An arginine in a loop, offering both a positive charge and a long flank to pack against, was the most distinctive residue of this site. The target was an RNA-binding S4 domain-containing protein from Alphaproteobacteria, possibly a single domain of it, and the binder was a nanobody. Every structure and binding outcome below came from computation, not from experiment.

Target sequence: MRLDKWLWHARFFKTRSLATRYIEKSRCRIDGRVVDKAHATVAPGMVLTFALGPKVRVVRVVALGERRGPAPEARSLYEEIEPR

Starting nanobody: EVQLVESGGGLVQAGGSLRLSCAASGSLSNIIVMGWYRQAPGKQRVVVASIFSDGGTMYSNSVKGRFTISRDNAKNTVYLQMNSLKPEDTAVYYCWLLKRGSPAYWGQGTQVTVSS

Computed backbone of the complex, before any changes:
């Protein structure tokens, strides 16, 4: 799945265009590597790092999702990486 | 297995500085990111600063411009230089490390207390 679409499915961005513009600023990382292409491929198990507002987010992709659903469904698409 | 050992915490007056250290040992291949979390009393853990294998860094807005993360690859040690400390920086600071394909590792934490 395209990175811009997945970020939008997961509700990290309100619109797909916002996700695309963010990715093109080279501020998103997949498995620690900077990406600047909105069409970069996302798959389950990959780790994404990005700044969203005041916070740095580190998430593992759990699922790609069939749609941009409500917030509980969107939260099921990833897990936050944090110490146990 | 990875072990992380934090040091450098303590009590400091507001406006002061501290330097935290995190020495990593064990199986250190395929590191995606190392960094620092903090947990203030009654709050959730939040990411403070991260450093990636390419040397890039990310900071939360609350510490940007005041805190600096750095890494000494020869010693497998990550540092957090904390300047202009505020009482709201009072927390337990945890070093953490993420490898590709593994759960995150984190240390026992070090207490930082900033008095007004």
């Amino acid at each position: 799945m395209r990175l811009d679409k997945w970020l939008w499915h997961a509700r990290f961005f309100k619109t797909r265009s916002l996700a695309t513009r963010y990715i093109e600023k080279s501020r998103c990382r997949i498995d620690g590597r900077v990406v600047d292409k909105a069409h970069a491929t996302v798959a389950p198990g990959m780790v994404l790092t990005f700044a969203l507002g005041p916070k740095v987010r580190v998430v593992r992709v759990v699922a790609l999702g069939e749609r941009r659903g409500p917030a509980p469904e969107a939260r099921s698409l990833y897990e936050e990486i944090e110490p146990r | 297995e990875v072990q992380l050992v934090e040091s450098g915490g303590g009590l400091v007056q507001a406006g002061g500085s501290l330097r935290l250290s995190c020495a990593a040992s064990g199986s250190l291949s395929n590191i995606i990111v190392m960094g620092w979390y903090r947990q203030a009393p009654g709050k959730q853990r939040v990411v403070v600063a991260s450093i990636f294998s390419d040397g890039g860094t990310m900071y939360s807005n609350s510490v940007k411009g005041r805190f600096t993360i750095s890494r000494d690859n020869a010693k497998n040690t990550v540092y957090l230089q904390m300047n202009s400390l505020k009482p709201e920086d009072t927390a337990v600071y945890y070093c953490w490390l993420l490898k590709r394909g593994s759960p995150a590792y984190w240390g026992q934490g070090t207490q930082v207390t900033v008095s007004s």

Numbering ran sequentially along each chain, not by an antibody scheme. The arginine was target Arg29, close to the loop residues Asp31, Gly32 and Arg33, and beside a strand surface bearing Val47, Thr49, Val56 and Val58. All edits were made in the binder, each mutant building on the running best, initially the starting nanobody.

## Mutant 1

The variant carrying Ile32→Ser, Phe52→Arg and Tyr59→Phe behaved in the predictions as a badly compromised binder. In CDR1, Ile32 had packed against target Asp31 and Val47. In CDR2, Phe52 had rested on target Arg29, Gly32 and Thr49, while Tyr59 grazed target Val56. The mutant could not be placed reliably. Swapping a ring for a positive charge beside Arg29 was a plausible cause, though three simultaneous edits left the blame open.

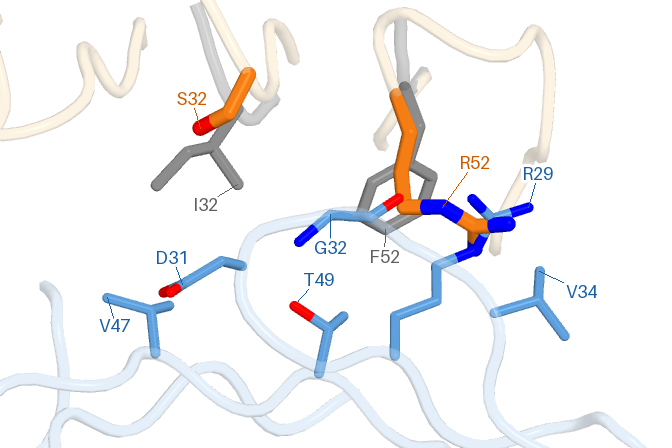
Ile32→Ser and Phe52→Arg laid onto the earlier pose near target Arg29, Asp31 and Thr49, with old side chains gray, new ones orange and target residues blue. The close-ups each come from a single predicted structure, whose polar contacts are dashed; the text follows the consensus of the predictions, so the two can differ.

## Mutant 2

The Asp54→Leu, Arg100→Tyr variant, set against the running best, was a much weaker predicted binder. Asp54 in CDR2 had formed a salt bridge with target Arg29, which leucine could not replace. Arg100 in CDR3 had sat near the like charge of target Arg33. Any relief from removing that repulsion was apparently insufficient, as no convincing complex emerged.

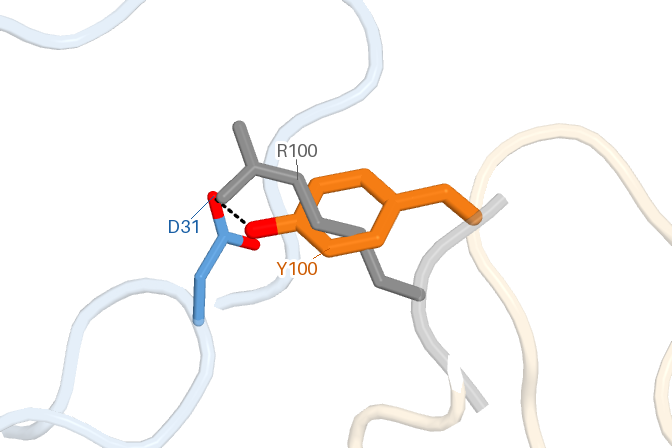
Arg100→Tyr beside target Asp31.

## Mutant 3

The Gly56→Pro, Tyr59→Asp variant was predicted to bind far less avidly than the running best. These CDR2 residues had only brushed target Arg29 and Val56, respectively, so their contacts hardly explained why the binding mode became uncertain. Proline may have denied the loop a backbone shape that glycine allowed.

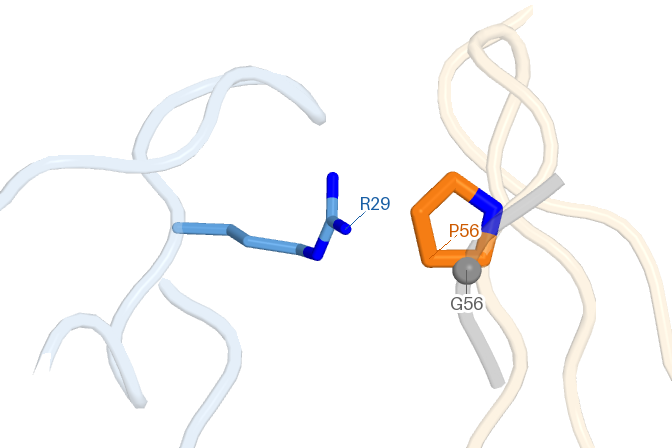
Gly56→Pro near target Arg29.

## Mutant 4

Ile32→Thr, Phe52→Trp and Arg100→Lys together underperformed the running best by a wide computed margin, leaving no dependable pose. Threonine put a polar group where isoleucine had met target Val47. Tryptophan kept an aromatic ring but was perhaps too large for the space over target Gly32. Lysine retained the positive charge near target Arg33.

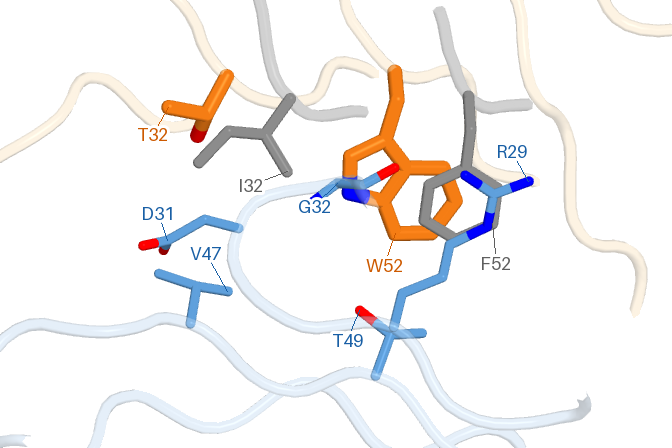
Phe52→Trp and Ile32→Thr among target Arg29, Asp31, Gly32, Val47 and Thr49.

## Mutant 5

Following Asp54→Asn, Gly56→Ser and Met58→Gln, all in CDR2, the binder was expected to hold the target much less tightly. Met58 had packed on target Thr49, Phe50 and Val56, and glutamine was more polar. Serine added a side chain near target Arg29. Asparagine kept the shape of Asp54 without its charge, so losing the bridge to Arg29 may explain why the mutant found no settled position.

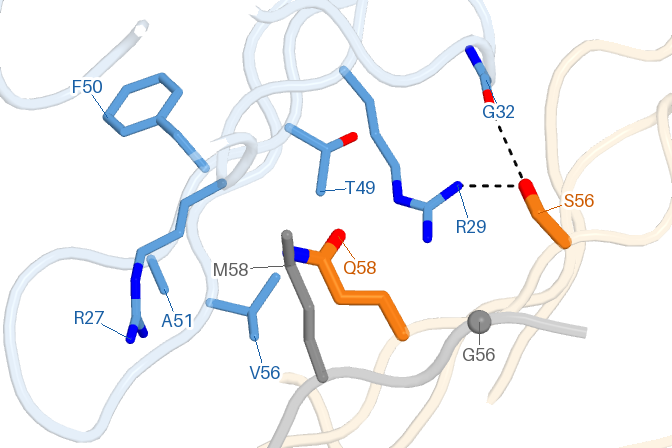
Met58→Gln and Gly56→Ser near target Arg29, Thr49, Phe50 and Val56.

## Mutant 6

With Phe52→Ile, Arg100→Ser and Pro103→Val, the modelled binder appeared to bind far less tightly. Pro103 in CDR3 had made no consistent contact, and serine removed the charge near target Arg33. Isoleucine kept position 52 hydrophobic but lacked a flat face for target Arg29, Gly32 and Thr49. With no trustworthy structure, these effects could not be separated.

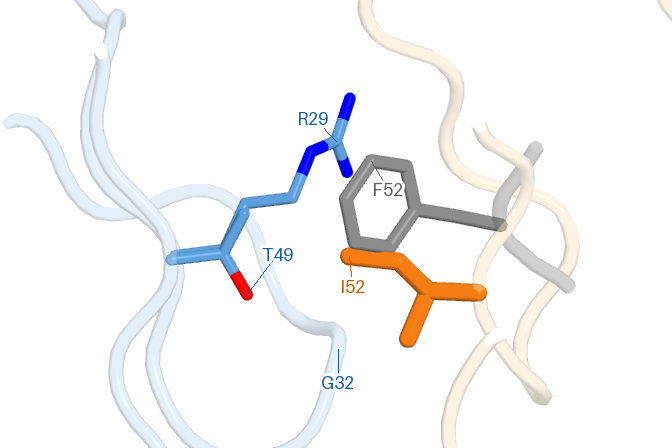
Phe52→Ile against target Arg29, Gly32 and Thr49.

## Mutant 7

The Ile32→Val, Ala104→Arg variant behaved as a severely compromised binder in the model, and its placement was unresolved. Valine trimmed just one carbon from the side chain touching target Asp31 and Val47. The more drastic edit was in CDR3, where a long, charged arginine replaced an alanine that had skimmed target Ile81, possibly crowding that edge.

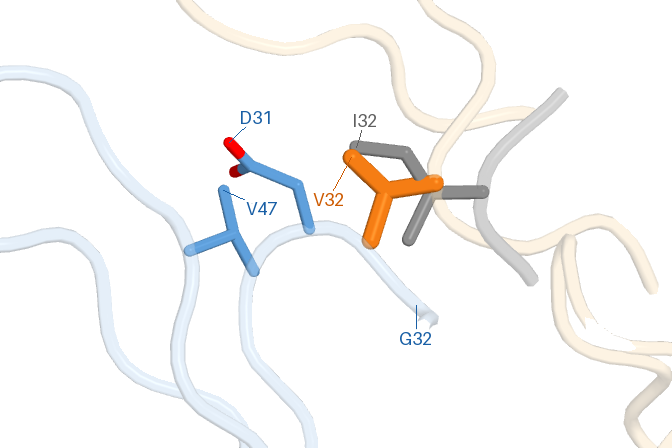
Ile32→Val near target Asp31, Gly32 and Val47.

## Mutant 8

The Val33→Ile, Ser53→Ala variant, compared with the running best, was a stronger predicted binder. Neither original residue had touched the target consistently. Ile33 in CDR1 now just reached target Val47, Thr49 and Val58, while Ala53 in CDR2 still made no lasting contact. The extra carbon plausibly suited this largely nonpolar strand surface, although neither edit was tested alone. Both were carried forward.

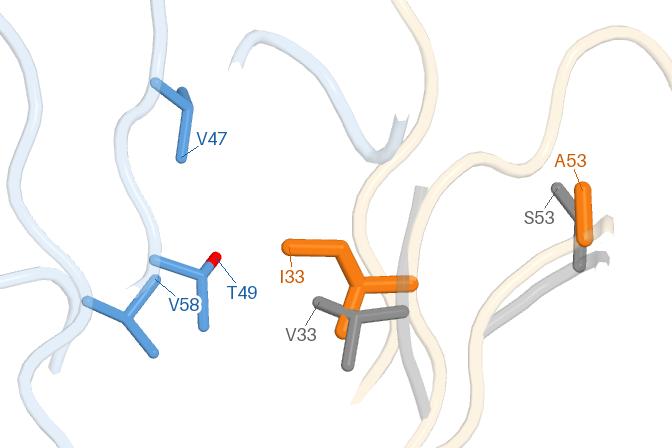
Val33→Ile and Ser53→Ala, with target Val47, Thr49 and Val58.

## Mutant 9

The Ile32→Ala variant was predicted to bind more avidly than the running best. Ile32 had packed on target Asp31, whereas alanine only lightly touched target Asp31 and Gly32. Meanwhile, binder Arg100 gained a hydrogen bond to the Asp31 backbone, suggesting that the smaller side chain made room for it. This single edit earned the credit and was kept.

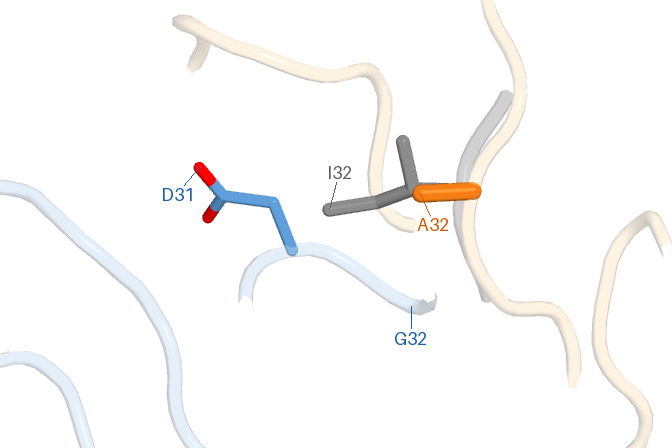
Ile32→Ala beside target Asp31 and Gly32.

## Mutant 10

The pair Ile33→Gly and Phe52→Tyr fell far below the running best in predicted binding, with no credible arrangement on the target. Glycine removed the light contact of Ile33 with target Gly32 and Thr49 and probably loosened CDR1. Tyrosine added only a hydroxyl to the ring lying on target Arg29, Gly32 and Thr49, but burying that group could have been costly.

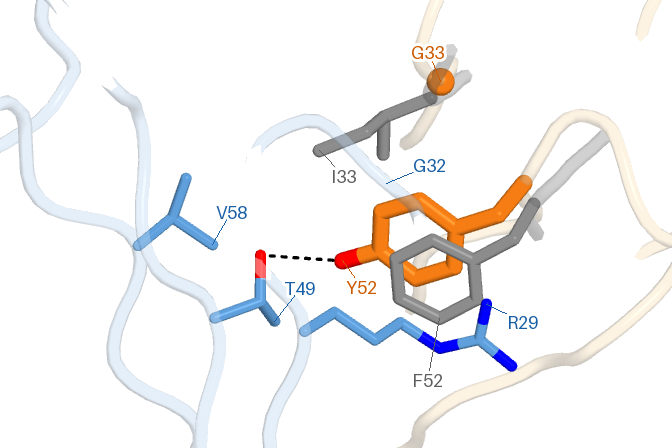
Phe52→Tyr and Ile33→Gly near target Arg29, Gly32, Thr49 and Val58.

## Mutant 11

After Asp54→Gly, Leu98→Gly and Ala104→Arg, the binder was expected to bind much less tightly. The glycines removed the salt bridge to target Arg29 and the CDR3 packing on target Val47. Arginine brought positive charge to a position that had brushed target Arg60 and Ile81. Any of these might have caused the loss of a well-defined complex.

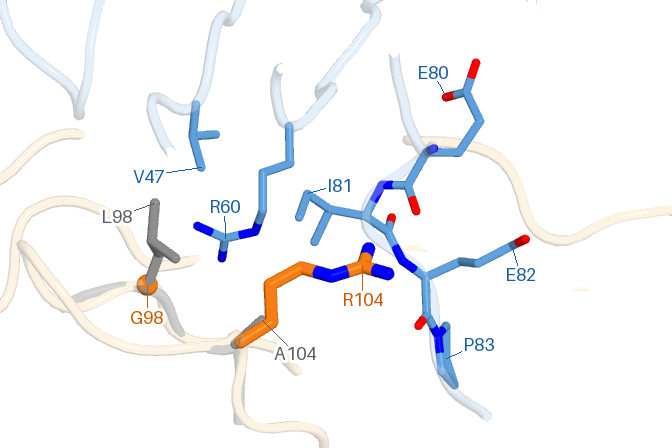
Ala104→Arg and Leu98→Gly laid onto the earlier pose near target Val47, Arg60 and Ile81.

## Mutant 12

With Phe52→Gln and Arg100→Gln, the binder appeared far weaker in the prediction and could not be positioned with confidence. Phe52 had covered target Arg29, Gly32 and Thr49. Arg100, though still near target Arg33, had packed on target Asp31 and hydrogen-bonded to its backbone. Glutamine offered neither the ring of the first nor the reach and charge of the second.

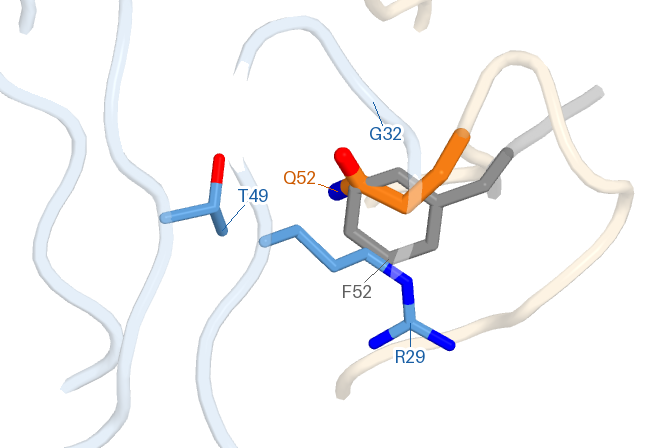
Phe52→Gln against target Arg29, Gly32 and Thr49.

## Mutant 13

The variant with Ile33→Phe, Asp54→Ser and Arg100→Lys behaved computationally as a greatly impaired binder, lacking a reliable pose. Phenylalanine added bulk where isoleucine had just met target Gly32 and Thr49. Serine gave up the salt bridge with target Arg29. Lysine stayed positive but may have been a poor substitute for arginine's broad hydrogen-bonding group at target Asp31.

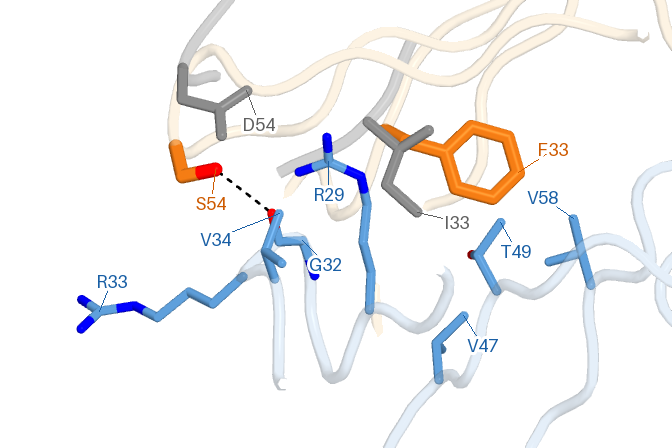
Ile33→Phe and Asp54→Ser near target Arg29, Gly32, Arg33 and Thr49.

## Mutant 14

The Ala32→Ile, Met58→Glu, Leu98→Ala variant, set against the running best, was a weaker predicted binder. Ile32 packed on target Asp31 and Val47, Glu58 only grazed the target Val56 that methionine had packed on, and Ala98 met target Ile81 instead of Val47.

The binder also shifted. Its Ala53 and Asp54 engaged target Gly32, and Asp54 packed on target Arg33. In the framework, Tyr37 and Asn61 lost hydrogen bonds to the backbones of target Ile81 and Pro54, and binder Val47 left target Val56. Undoing the helpful alanine at position 32 probably contributed to the decline.

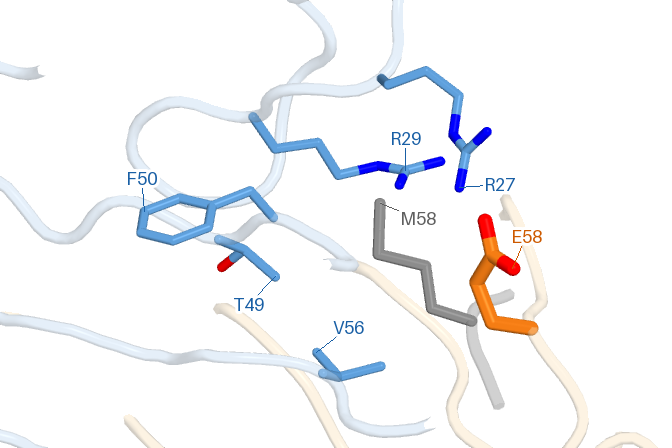
Met58→Glu near target Arg29, Thr49, Phe50 and Val56.

## Mutant 15

The Met58→Glu, Leu98→Val, Gly101→Asp variant was predicted to bind more avidly than the running best. Glu58 again made only glancing contact with target Val56. Val98 kept leucine's packing on target Val47 and added target Ile81. In CDR3, where Gly101 had made no steady contact, Asp101 formed a backbone-to-backbone hydrogen bond with target Gly45.

The binder shifted, bringing Ala32 against target Asp31 and Val47, and Ile33 against target Val58. The same three framework contacts were lost as in mutant 14, so their loss alone could not explain that decline. Closer CDR1 and CDR3 packing may have compensated here. All three edits were carried forward, with no single one isolated as the cause.

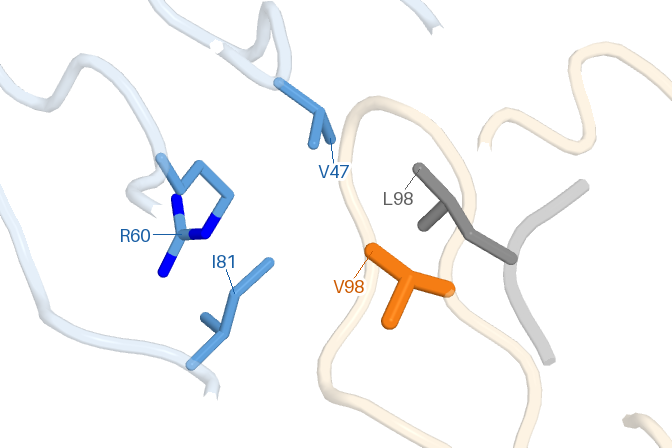
Leu98→Val among target Val47, Arg60 and Ile81.

## Mutant 16

Ser102→Asp, in CDR3, roughly matched the running best in computed binding. Serine had brushed target Arg60, and the new residue hydrogen-bonded to it through the binder's backbone. No salt bridge appeared despite the opposite charges, which may explain the lack of gain. Ser102 was retained.

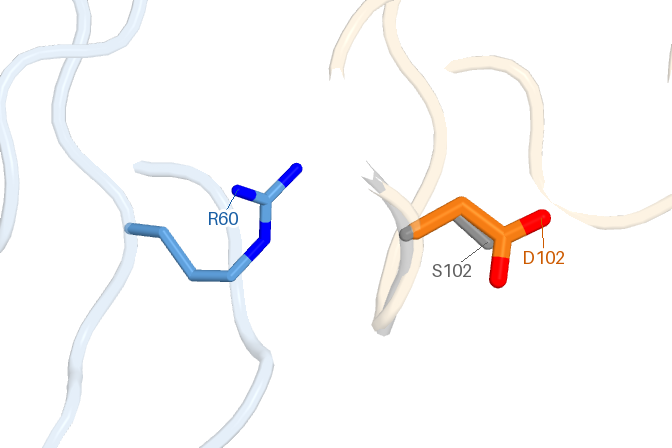
Ser102→Asp beside target Arg60.

## Mutant 17

Following Gly56→Trp, Glu58→Trp and Arg100→Ser, the binder was expected to bind far less tightly. Both tryptophans turned slight contacts into packing: Trp56 on target Arg29 and Val56, and Trp58 on target Val56, with a hydrogen bond to the target Pro54 backbone. However, Arg100 had by now been salt-bridged to target Asp31 and packed on it and target Met46. Serine merely skimmed Asp31 and nearby residues. The added aromatic surface apparently could not repay that loss.

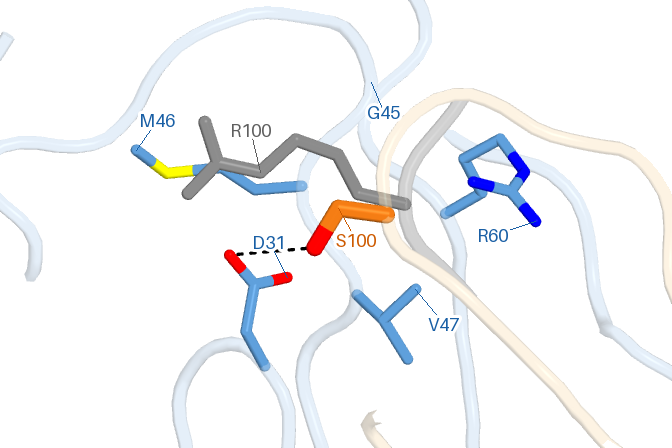
Arg100→Ser near target Asp31, Gly45, Met46, Val47 and Arg60.

## Mutant 18

With Phe52→Ile and Asp101→Leu, the modelled binder appeared to bind much less tightly, and its orientation became uncertain. The ring over target Arg29, Gly32 and Thr49 was again missing. Asp101 had bonded to target Gly45 through its backbone, which leucine could in principle also do, making the ring the likelier culprit.

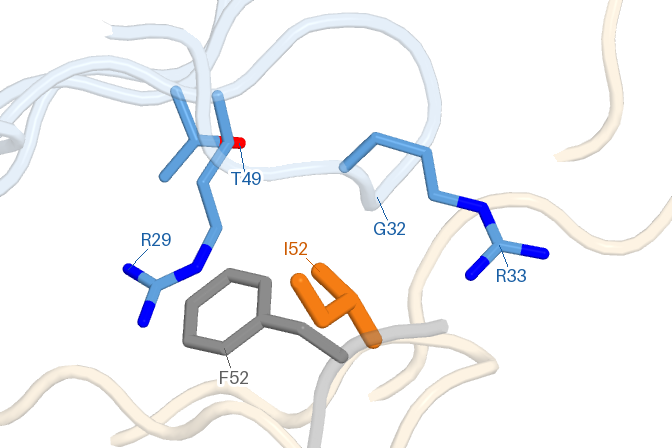
Phe52→Ile near target Arg29, Gly32, Arg33 and Thr49.

## Mutant 19

The Ile33→Pro, Gly56→Glu variant behaved as a heavily compromised binder in the prediction. Ile33 had packed on target Val58, and proline may have both lost that contact and distorted the backbone. Glutamate offered a complementary charge where glycine had grazed target Arg29, but no convincing complex formed to show such a pairing.

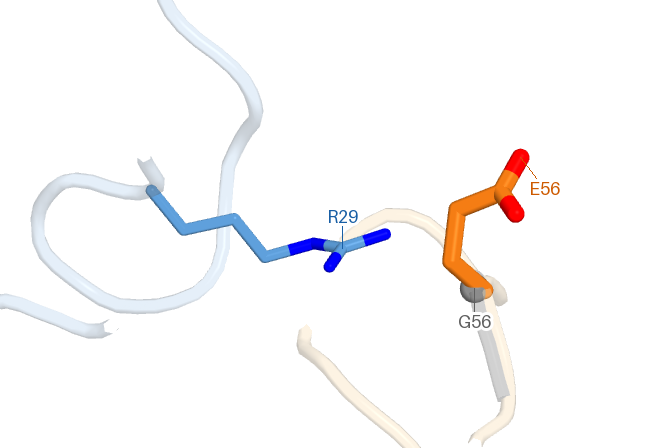
Gly56→Glu laid onto the earlier pose beside target Arg29.

## What the target wanted

Mutant 15 was the overall best, carrying Ile32→Ala, Val33→Ile, Ser53→Ala, Met58→Glu, Leu98→Val and Gly101→Asp. Its predicted binding was far better than that of the start, though the modelled interface was only moderately certain.

Final nanobody: EVQLVESGGGLVQAGGSLRLSCAASGSLSNIAIMGWYRQAPGKQRVVVASIFADGGTEYSNSVKGRFTISRDNAKNTVYLQMNSLKPEDTAVYYCWLVKRDSPAYWGQGTQVTVSS

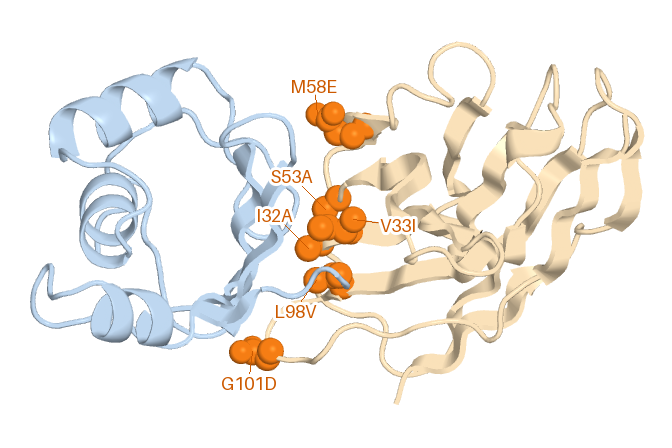
The whole final complex, with the target pale blue, the binder pale orange and side chains that differ from the start as orange spheres.

The predictions favored gripping the target's Arg29 loop with three binder residues: Phe52 as a flat ring over Arg29, Gly32 and Thr49, Asp54 as the charge partner of Arg29, and Arg100 as that of Asp31. Every mutant replacing one of these fared far worse, although always alongside other edits. Binder Ala53 and Asp54 also made backbone hydrogen bonds with target Gly32, as Asp101 did with target Gly45.

Around these anchors, the predictions favored modest nonpolar side chains: alanine at binder position 32, the only gain isolated to one edit, isoleucine at 33 against target Val58, and valine at 98 against target Val47 and Ile81. Binder Tyr37, Trp96 and Trp106 supplied aromatic packing on target Glu82 and Pro83, but were never varied.

With the same caution about combined edits, the predictions argued against replacing binder Gly56 or Tyr59, putting arginine at 104, or putting glycine, proline or phenylalanine at 33. Above all, they disfavored giving up the ring or either salt bridge in exchange for more contact elsewhere.